The target is a protein from Propionibacteriaceae in the polyketide cyclase / dehydrase and lipid transport family, whose members typically fold around a greasy ligand cavity. The binder is a nanobody of 126 residues, and both chains are numbered sequentially from their first residue.

Target sequence: MYRLSVDVWSPASPEQIWDVLLDWRGQHRWIPFTSVEVVEGTGYDVGDRVLAVSRPGPGRRQRGLVDRMRLTRVIPGHLLEVEHLGPQFRGRGEFKLVVAEGPSCTGTTIRCTEDVTGPLLVVRAAALAGPVVRPLLARSLRTLSEVALRSSTPGAAGRAS

Starting nanobody: QVQLVESGGGLVQAGGSLRLSCAASGRTSGIGIMGWFRQAPGKEREIVGAIKGFAGTTYYADSVRGRVTISRDYAQNTVYLQMNSLKPEDTAVYYCAALGYGSGFDFDDLGDANYWGQGTQVTVSS

Computed backbone of the complex, before any changes:
């Protein structure tokens, strides 16, 4: 098993971050080149299935990286855990939200943990990719924070009070 | 799988107040947005306002802004619409709608909601 874990602090509340995280169809706002759909259930219950397809290459070729997920734990505002069912990526993913003091206010630490499982060669390849993947994931989590803040401001939600 | 029941409609004088309730039952854990639409005779159904997510972000249509407040009892899966300073133009059937997380999370998506109530009549006399 290879474990990658990234922490990013956000001035947004756990509730604000949670709403962006569970907005599956809106995940493209913080994960570029990726579309996500709920393929079984509501996307909020344990056992529900979610499909993500990423096409990050030049020209956006029609074949993409497919990640089939099943929700394994859902604790609103605190914990989202998924099982990655393949075909290329198998293992466990987790987002954990913890109230934390930051430079200017009380906010939230966003912890993303990915456990890669499978044949030894696959696990070693994941470990070698880790130094490149880690900063990309950190940037995505910072964008998640920005989306959460933007979605909550009264002026940004001209459709809300 | 989800049923919505509105209550609180009735007859009220102009300038008066009324509080509508929408109780959700069934498999409610996946509801992401709940809100209110209204339809006056001969007019198209229009959004009044909505509340979404765990954070409880709200939206209000311009025609009612400042006169209505949406609130929620998250534990009881119930959404309330408090209407003040009512006008004869507010006379309509008011519908509750609910949209699951997997179907969309923008307030604009609520018009295509999975679940709708039967409606409750609000009549504002001049």
């Amino acid at each position: 098993m290879y474990r990658l874990s990234v922490d990013v602090w956000s001035p947004a509340s756990p509730e604000q971050i949670w709403d962006v995280l569970l907005d599956w169809r809106g995940q493209h706002r913080w994960i570029p080149f990726t579309s996500v759909e709920v393929v079984e259930g509501t996307g909020y219950d344990v056992g529900d299935r979610v499909l993500a397809v990423s096409r990050p290459g030049p020209g956006r070729r029609q074949r993409g990286l497919v990640d089939r997920m099943r929700l394994t734990r859902v604790i609103p505002g605190h914990l989202l855990e998924v099982e990655h069912l393949g075909p290329q990526f198998r293992g466990r993913g987790e987002f954990k939200l913890v109230v934390a003091e930051g430079p200017s206010c009380t906010g939230t630490t966003i912890r993303c943990t990915e456990d890669v499982t499978g044949p030894l060669l696959v696990v070693r390849a994941a470990a070698l990719a880790g130094p490149v993947v880690r900063p990309l994931l950190a940037r995505s989590l910072r964008t998640l924070s920005e989306v959460a803040l933007r979605s909550s401001t009264p002026g940004a939600a001209g459709r809300a009070s | 799988q989800v049923q919505l029941v509105e209550s609180g409609g009735g007859l009220v004088q102009a300038g008066g107040s009324l509080r509508l309730s929408c109780a959700a039952s069934g498999r409610t854990s996946g509801i992401g947005i709940m809100g209110w639409f209204r339809q006056a005779p001969g007019k198209e159904r229009e959004i009044v306002g909505a509340i979404k997510g765990f954070a409880g972000t709200t939206y209000y249509a311009d025609s009612v802004r400042g006169r209505v407040t949406i609130s929620r009892d998250y534990a009881q899966n119930t959404v309330y619409l408090q209407m003040n300073s009512l006008k004869p133009e507010d006379t309509a059937v008011y519908y509750c709608a609910a949209l699951g997380y997997g179907s969309g999370f923008d307030f604009d998506d609520l018009g295509d909601a999975n679940y709708w109530g039967q409606g409750t009549q609000v009549t504002v006399s001049s």

The site on the target combines a helical face, with Glu15, Gln16, Trp18, Asp19 and Leu22, and nearby loops that carry Asp23, Thr42, Tyr44, Asp45, Pro76 and Gly77. A stretch of small residues, from Ala157 to Ser161, lies at its edge. It is therefore rich in acids, with a few greasy and aromatic patches between them.

The starting nanobody meets this site with all three of its loops. In CDR1, Arg27 forms salt bridges with the target's Asp45 and Asp48, and Ser29 hydrogen-bonds to Asp45. In CDR2, Phe54 lies against Glu15, Trp18, Pro76 and Gly77, Ala55 covers Glu15 and Gln16, and the backbones of both reach Asp19. Tyr59 touches Gly158 and Ala160. In CDR3, Tyr101 contacts Leu22 and Tyr44, Phe105 sits against Asp19 and Asp23, and Phe107 meets Ala160. The backbones of Gly102 and Ser103 bond to Thr42 and Arg25.

Structures and outcomes alike are computed, not measured: each effect comes from comparing how favorably a structure prediction model rates the interface of one design against another. Each design below starts from the running best, and its substitutions are kept only if it is predicted to improve on it.

The first design combines Ser29Asn in CDR1 with Phe105Ser in CDR3. It is predicted to bind much worse, so the starting nanobody remains the running best. The model finds no placement it trusts, so the fate of the Asp45 hydrogen bond and of the Phe105 contacts with Asp19 and Asp23 can't be read. Losing a large aromatic side chain at 105 may contribute, but the pair doesn't separate the two effects.

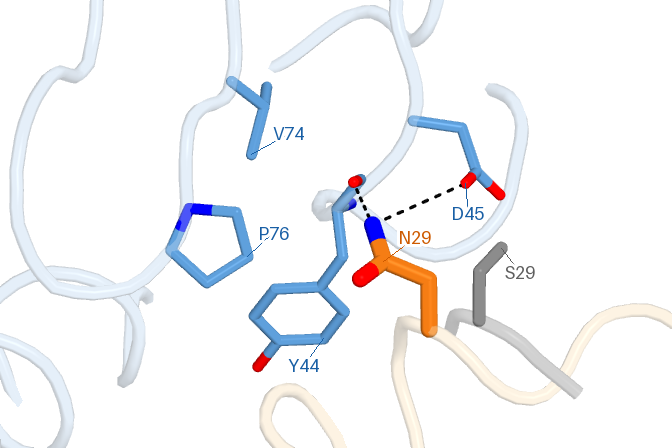
Ser29Asn in close-up, with the old side chain gray, the new one orange, and the target's Tyr44, Asp45, Val74 and Pro76 blue. Dashes in these pictures mark polar contacts in a single prediction; the discussion ignores those that don't recur across predictions.

The next design pairs Tyr59Thr in CDR2 with Phe105Tyr in CDR3. Predicted affinity decreases sharply, and neither substitution is kept. Tyr59 had touched Gly158 and Ala160, and Phe105 had covered Asp19 and Asp23; the new complex has no reliable placement to show what replaces them. Threonine is much smaller than tyrosine, which plausibly costs contact at the edge of the site.

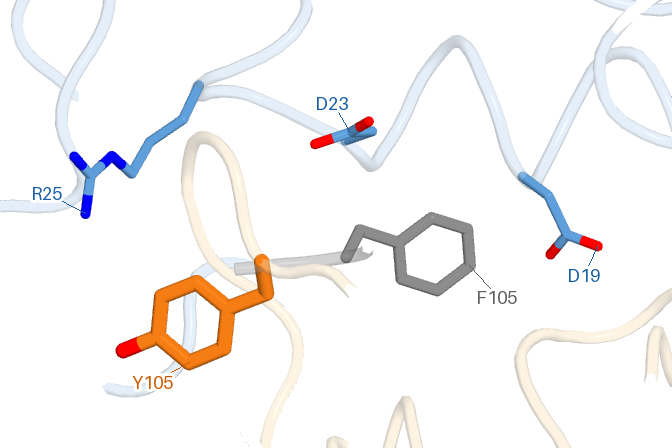
Phe105Tyr beside the target's Asp19, Asp23 and Arg25.

Two CDR3 substitutions follow, Phe105Val and Asp108Leu. Together they are predicted to be very harmful, and the running best is unchanged. Asp108 had made only marginal contact with Arg159, while Phe105 had a firm place against Asp19 and Asp23. Again the model commits to no clear arrangement. Valine's smaller, non-aromatic side chain may fill the space at 105 poorly, though Asp108Leu could share the blame.

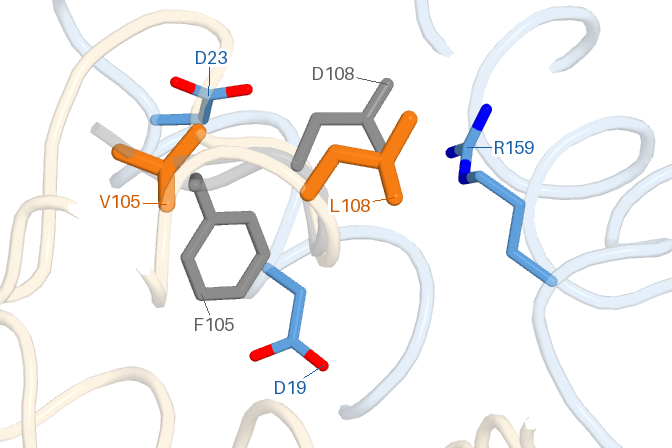
Phe105Val and Asp108Leu overlaid on the earlier design's pose, near the target's Asp19, Asp23 and Arg159.

Gly30Asn in CDR1 and Phe54Trp in CDR2 come next. This design is predicted to bind worse, and the starting nanobody carries on. Asn30 gains contact with Thr42, and Trp54 keeps Glu15, Trp18, Pro76 and its backbone bond to Asp19 but gives up Gly77. The whole pose shifts, and Tyr101 loses Leu22 while Ser103 loses its backbone bond to Arg25. The extra bulk at one or both positions probably disturbs the fit of CDR3.

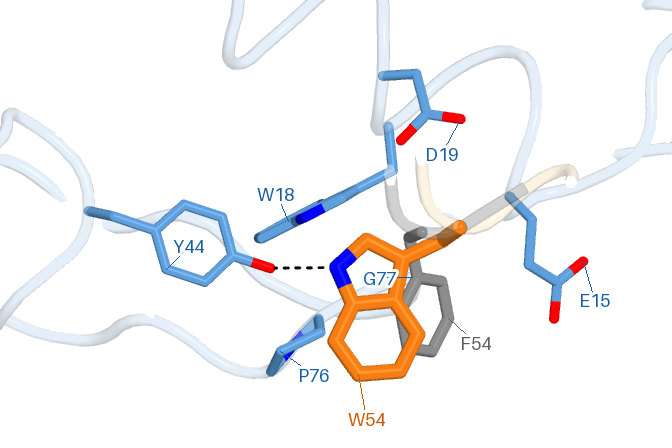
Phe54Trp against the target's Glu15, Trp18, Asp19, Pro76 and Gly77.

Thr58Asn in CDR2 is then combined with Gly102Ser in CDR3. The outcome is a plain predicted loss, and both are dropped. Thr58 had only grazed Ala160, and Asn58 holds nothing steadily. At 102, the backbone hydrogen bond to Thr42 disappears, leaving slight contacts with Arg25, Val38 and Thr42, and Tyr101 lets go of Leu22. A side chain where glycine had none may crowd this close backbone pairing.

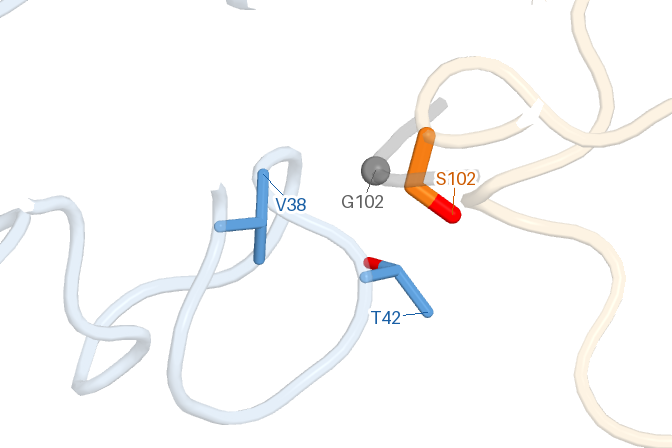
Gly102Ser next to the target's Val38 and Thr42.

Another pair changes Thr58Ser in CDR2 and Asp108Ile in CDR3. It is predicted to impair binding, so the running best stands. Ile108 does find a new contact, with Ser161, but Ser58 has no lasting one and Ser103 loses its backbone bond to Arg25. The greasy isoleucine meets a polar serine, which is perhaps a poor return for that lost bond.

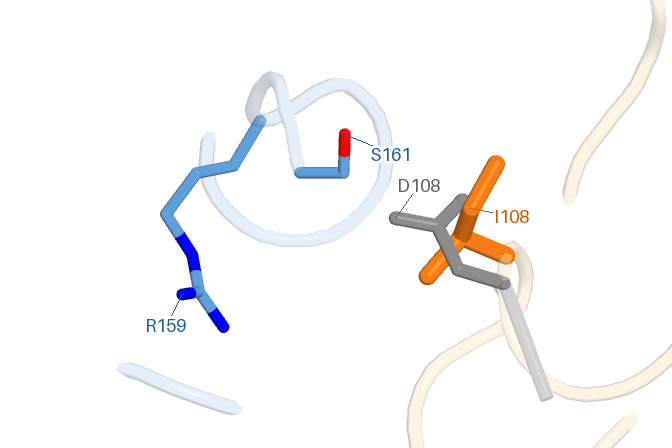
Asp108Ile near the target's Arg159 and Ser161.

Lys52Arg and Phe54Tyr, both in CDR2, make up the following design. The pair is predicted to be harmless, with no meaningful change, and it isn't carried forward. Arg52 gains a hydrogen bond to the backbone of Ser151, where Lys52 had only brushed Asp19. Tyr54 keeps Glu15, Pro76 and the backbone bond to Asp19 but loses Trp18 and Gly77. The new polar contact may offset the lost packing.

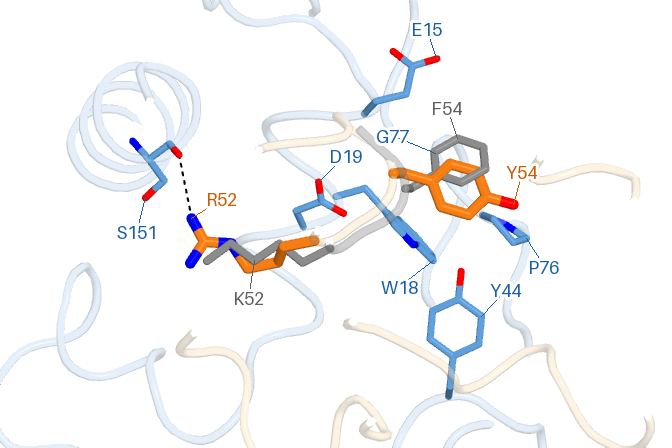
Lys52Arg and Phe54Tyr around the target's Glu15, Trp18, Asp19, Pro76 and Ser151.

Phe105Tyr returns, this time with Gly53Ala in CDR2. Predicted affinity again falls steeply, and the running best holds. Gly53 had made only slight contact with Asp19, and the model offers no dependable pose for either new residue. Tyrosine at 105 has now failed beside two different partners, which hints that the added hydroxyl is unwelcome there, although it has not been tested alone.

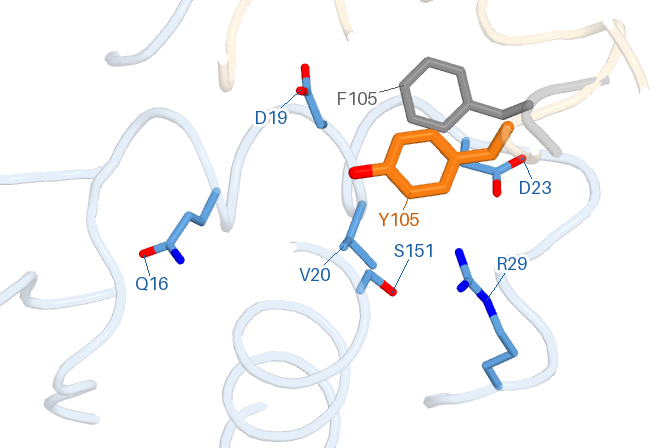
Phe105Tyr with the target's Gln16, Asp19 and Asp23 among its neighbors.

Thr58Met in CDR2 and Phe107Tyr in CDR3 are tried next. The design is predicted to bind worse and is set aside. Met58 makes no steady contact, and Tyr107 moves from Ala160 to Ala157. Tyr101 even gains a hydrogen bond to Asp19, so the visible contacts don't account for the loss.

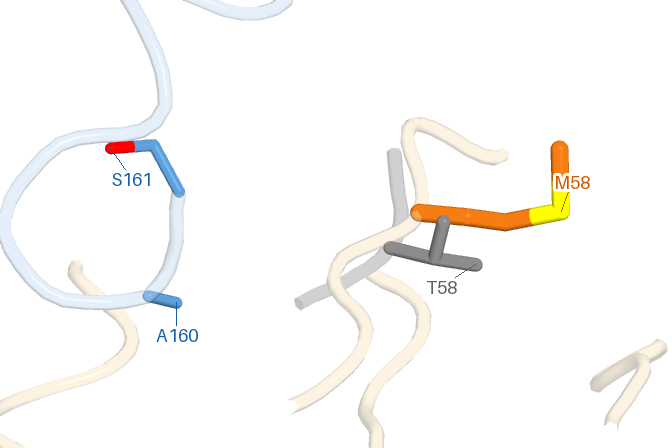
Thr58Met near the target's Ala160 and Ser161.

Phe54Leu and Tyr59Trp, both in CDR2, form the next design. It is predicted to bind much better and becomes the running best, now carrying Leu54 and Trp59. Leu54 keeps Glu15, Trp18, Pro76 and the backbone bond to Asp19, giving up only Gly77. Trp59 loses Gly158 and Ala160 for a faint touch on Ser161, while Ser29 gains contact with Tyr44. These modest changes don't explain so large a gain, and the pair doesn't say which substitution brings it.

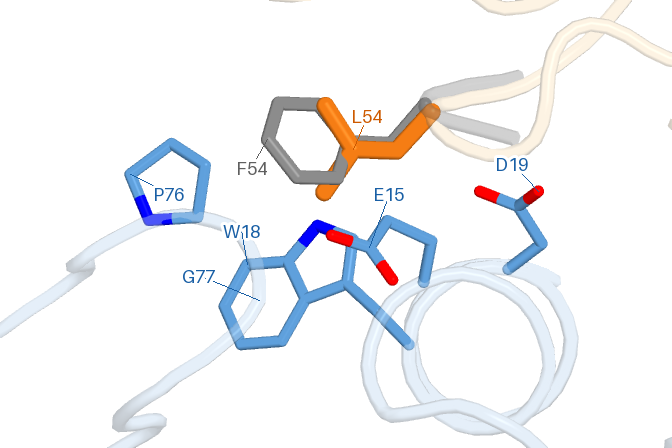
Phe54Leu among the target's Glu15, Trp18, Asp19, Pro76 and Gly77.

From there, Arg27His in CDR1 is joined by Trp59Tyr, which restores the original residue in CDR2. The result is a further predicted gain, and the running best now has His27, Leu54 and Tyr59. His27 swaps the salt bridges with Asp45 and Asp48 for a hydrogen bond to Asp45 alone. Tyr59 has only slight contact with Arg159, and Ser29 loses Tyr44. On paper the contacts shrink, so they leave the improvement unexplained.

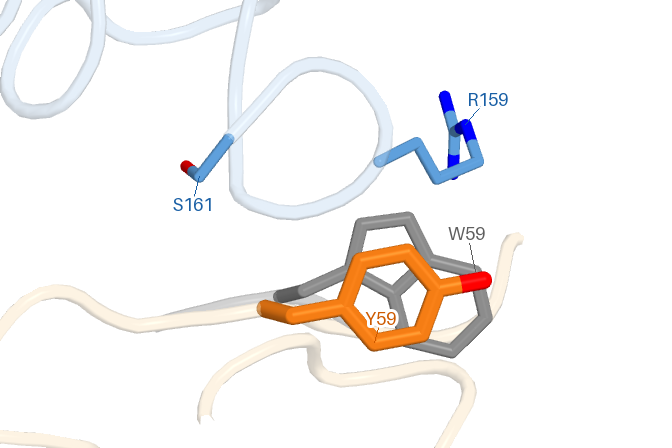
Trp59Tyr close to the target's Arg159 and Ser161.

Ser29Glu in CDR1 and Leu54Val in CDR2 are then combined. They are predicted to be severely harmful, and neither is kept. Glu29 sits against Tyr44, but its negative charge lies close to that of Asp45, a likely source of repulsion. Val54 keeps Glu15, Trp18 and the backbone bond to Asp19 but loses Pro76. Phe107 gains Ala157, which evidently doesn't compensate.

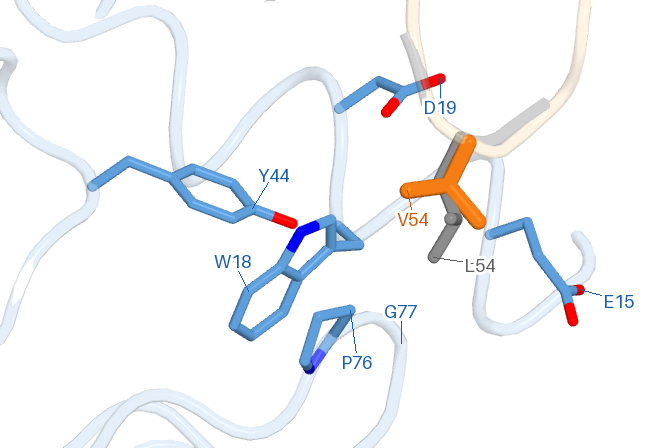
Leu54Val near the target's Glu15, Trp18, Asp19 and Pro76.

Gly30Leu in CDR1 and Phe107Leu in CDR3 follow. Together they bring a large predicted loss, and the running best stays in place. Gly30 had only skimmed Thr42 and Tyr44, and Phe107 had no lasting contact in this background. The model gives no credible placement for the variant, so contacts can't explain the drop; a bulky side chain in place of Gly30 is one possible cause.

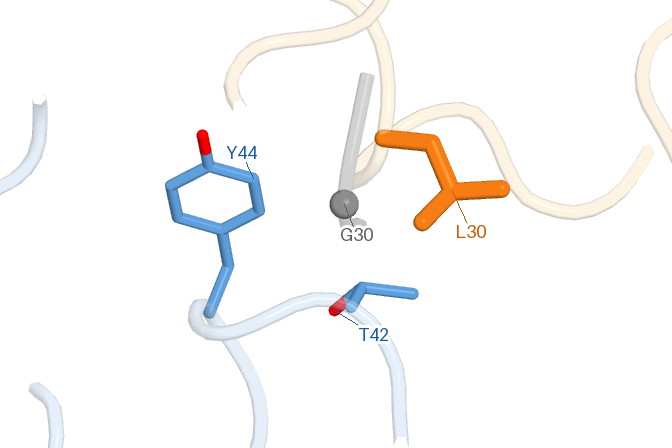
Gly30Leu beside the target's Thr42 and Tyr44.

The next design carries His27Asn in CDR1 and Thr57Ile in CDR2. It is predicted to bind far worse and is discarded. Asn27 loses the hydrogen bond to Asp45 and keeps only light contact with it and Thr42. Ile57 settles against Ser152, and Phe107 gains Ala157. The lost polar bond to an acid probably matters, but the two substitutions remain unseparated.

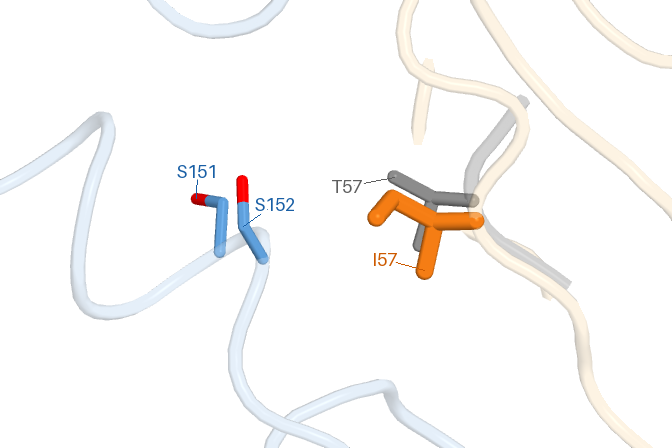
Thr57Ile near the target's Ser151 and Ser152.

Lys52His in CDR2 is paired with Tyr101Ser in CDR3. Predicted affinity decreases greatly, leaving the running best as it was. Lys52 had little contact with Asp19, whereas Tyr101 had covered Leu22 and Tyr44. No pose is reliable enough to show what follows. Serine is too small to replace tyrosine's aromatic surface, which may be the larger part of the damage.

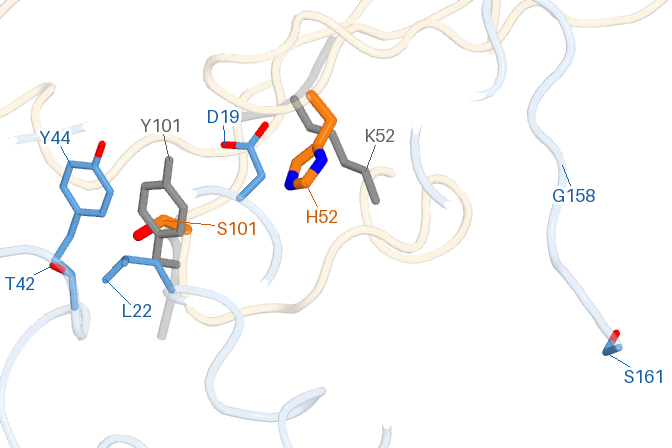
Lys52His and Tyr101Ser with the target's Asp19, Leu22, Thr42 and Tyr44.

Lys52Arg appears again, now with Phe105Glu in CDR3. This design is predicted to bind much worse, and both substitutions are dropped. Arg52 has only slight contact with Asp19 and Ser151. Glu105 holds nothing steadily, the pose shifts, and Gly102 loses its backbone bond to Thr42. Placing a negative charge where Phe105 had faced Asp19 and Asp23 plausibly drives the loop away.

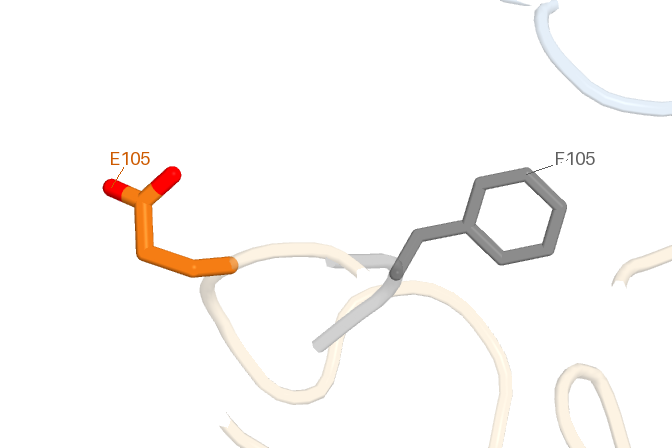
Phe105Glu, with the old binder overlaid on the new pose and no target residue close enough to be drawn.

A single substitution in CDR3 comes next, Gly100His. It is predicted to improve binding, and His100 joins His27 and Leu54 in the running best. Gly100 had no steady contact; His100 lies against Thr42, and the backbone of Tyr101 gains a hydrogen bond to the same residue. A side chain where there was none likely adds useful surface, and here the gain belongs to one substitution.

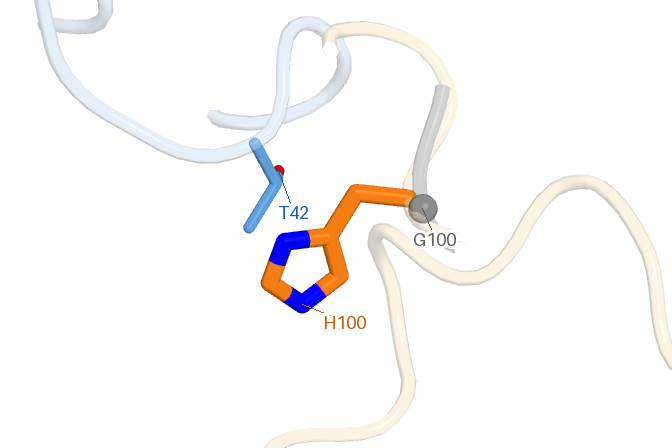
Gly100His against the target's Thr42.

Ser29Asn is then tested on its own in CDR1. It is predicted to be neutral, so Ser29 is retained. Asn29 keeps the hydrogen bond to Asp45 and adds contact with Tyr44, yet this brings no clear benefit. The result suggests that Phe105Ser did most of the harm when the two were combined, although the background has since changed.

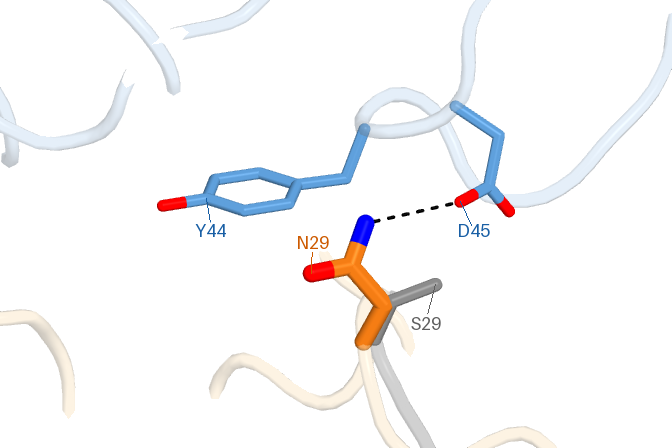
Ser29Asn beside the target's Tyr44 and Asp45.

The best design overall is the one completed by Gly100His. It differs from the starting nanobody by Arg27His, Phe54Leu and Gly100His, and its predicted gain over that start is large.

Best design: QVQLVESGGGLVQAGGSLRLSCAASGHTSGIGIMGWFRQAPGKEREIVGAIKGLAGTTYYADSVRGRVTISRDYAQNTVYLQMNSLKPEDTAVYYCAALHYGSGFDFDDLGDANYWGQGTQVTVSS

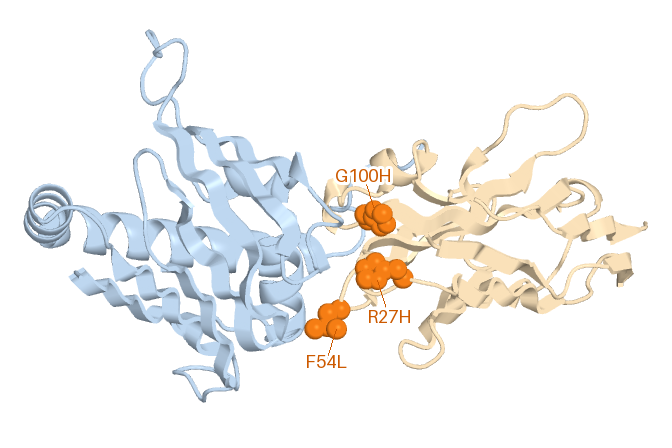
The whole complex, with the target pale blue, the binder pale orange, and the side chains that differ from the start shown as orange spheres.

For this target, the predictions favor a binder that covers the patches between the acids without adding negative charge beside them. At 54, leucine against Glu15, Trp18 and Pro76 is the best choice seen; tyrosine is neutral in a pair, while tryptophan and valine appear only in losing pairs. At 105, phenylalanine is worth keeping: serine, valine, tyrosine and glutamate all sit in designs with large predicted losses, though never alone. Tyr101 also looks important for covering Leu22 and Tyr44, but only one paired change tests it.

Near Asp45, small polar side chains suit position 29, where serine and asparagine are equivalent in the one isolated test. Histidine at 27 belongs to an improved pair, and asparagine there to a poor one. At 100, histidine against Thr42 has the clearest support, because it was tested by itself. Gly102 is best left alone to protect its backbone bond to Thr42, and filling Gly30 has accompanied losses both times.

The main things to avoid are glutamate near Asp45 or near Asp19 and Asp23, and small or polar replacements for Phe105. Changes at 58 also come only with losses, but that residue has little contact and its partners may be responsible. Testing Phe54Leu and Arg27His singly would show how much each contributes.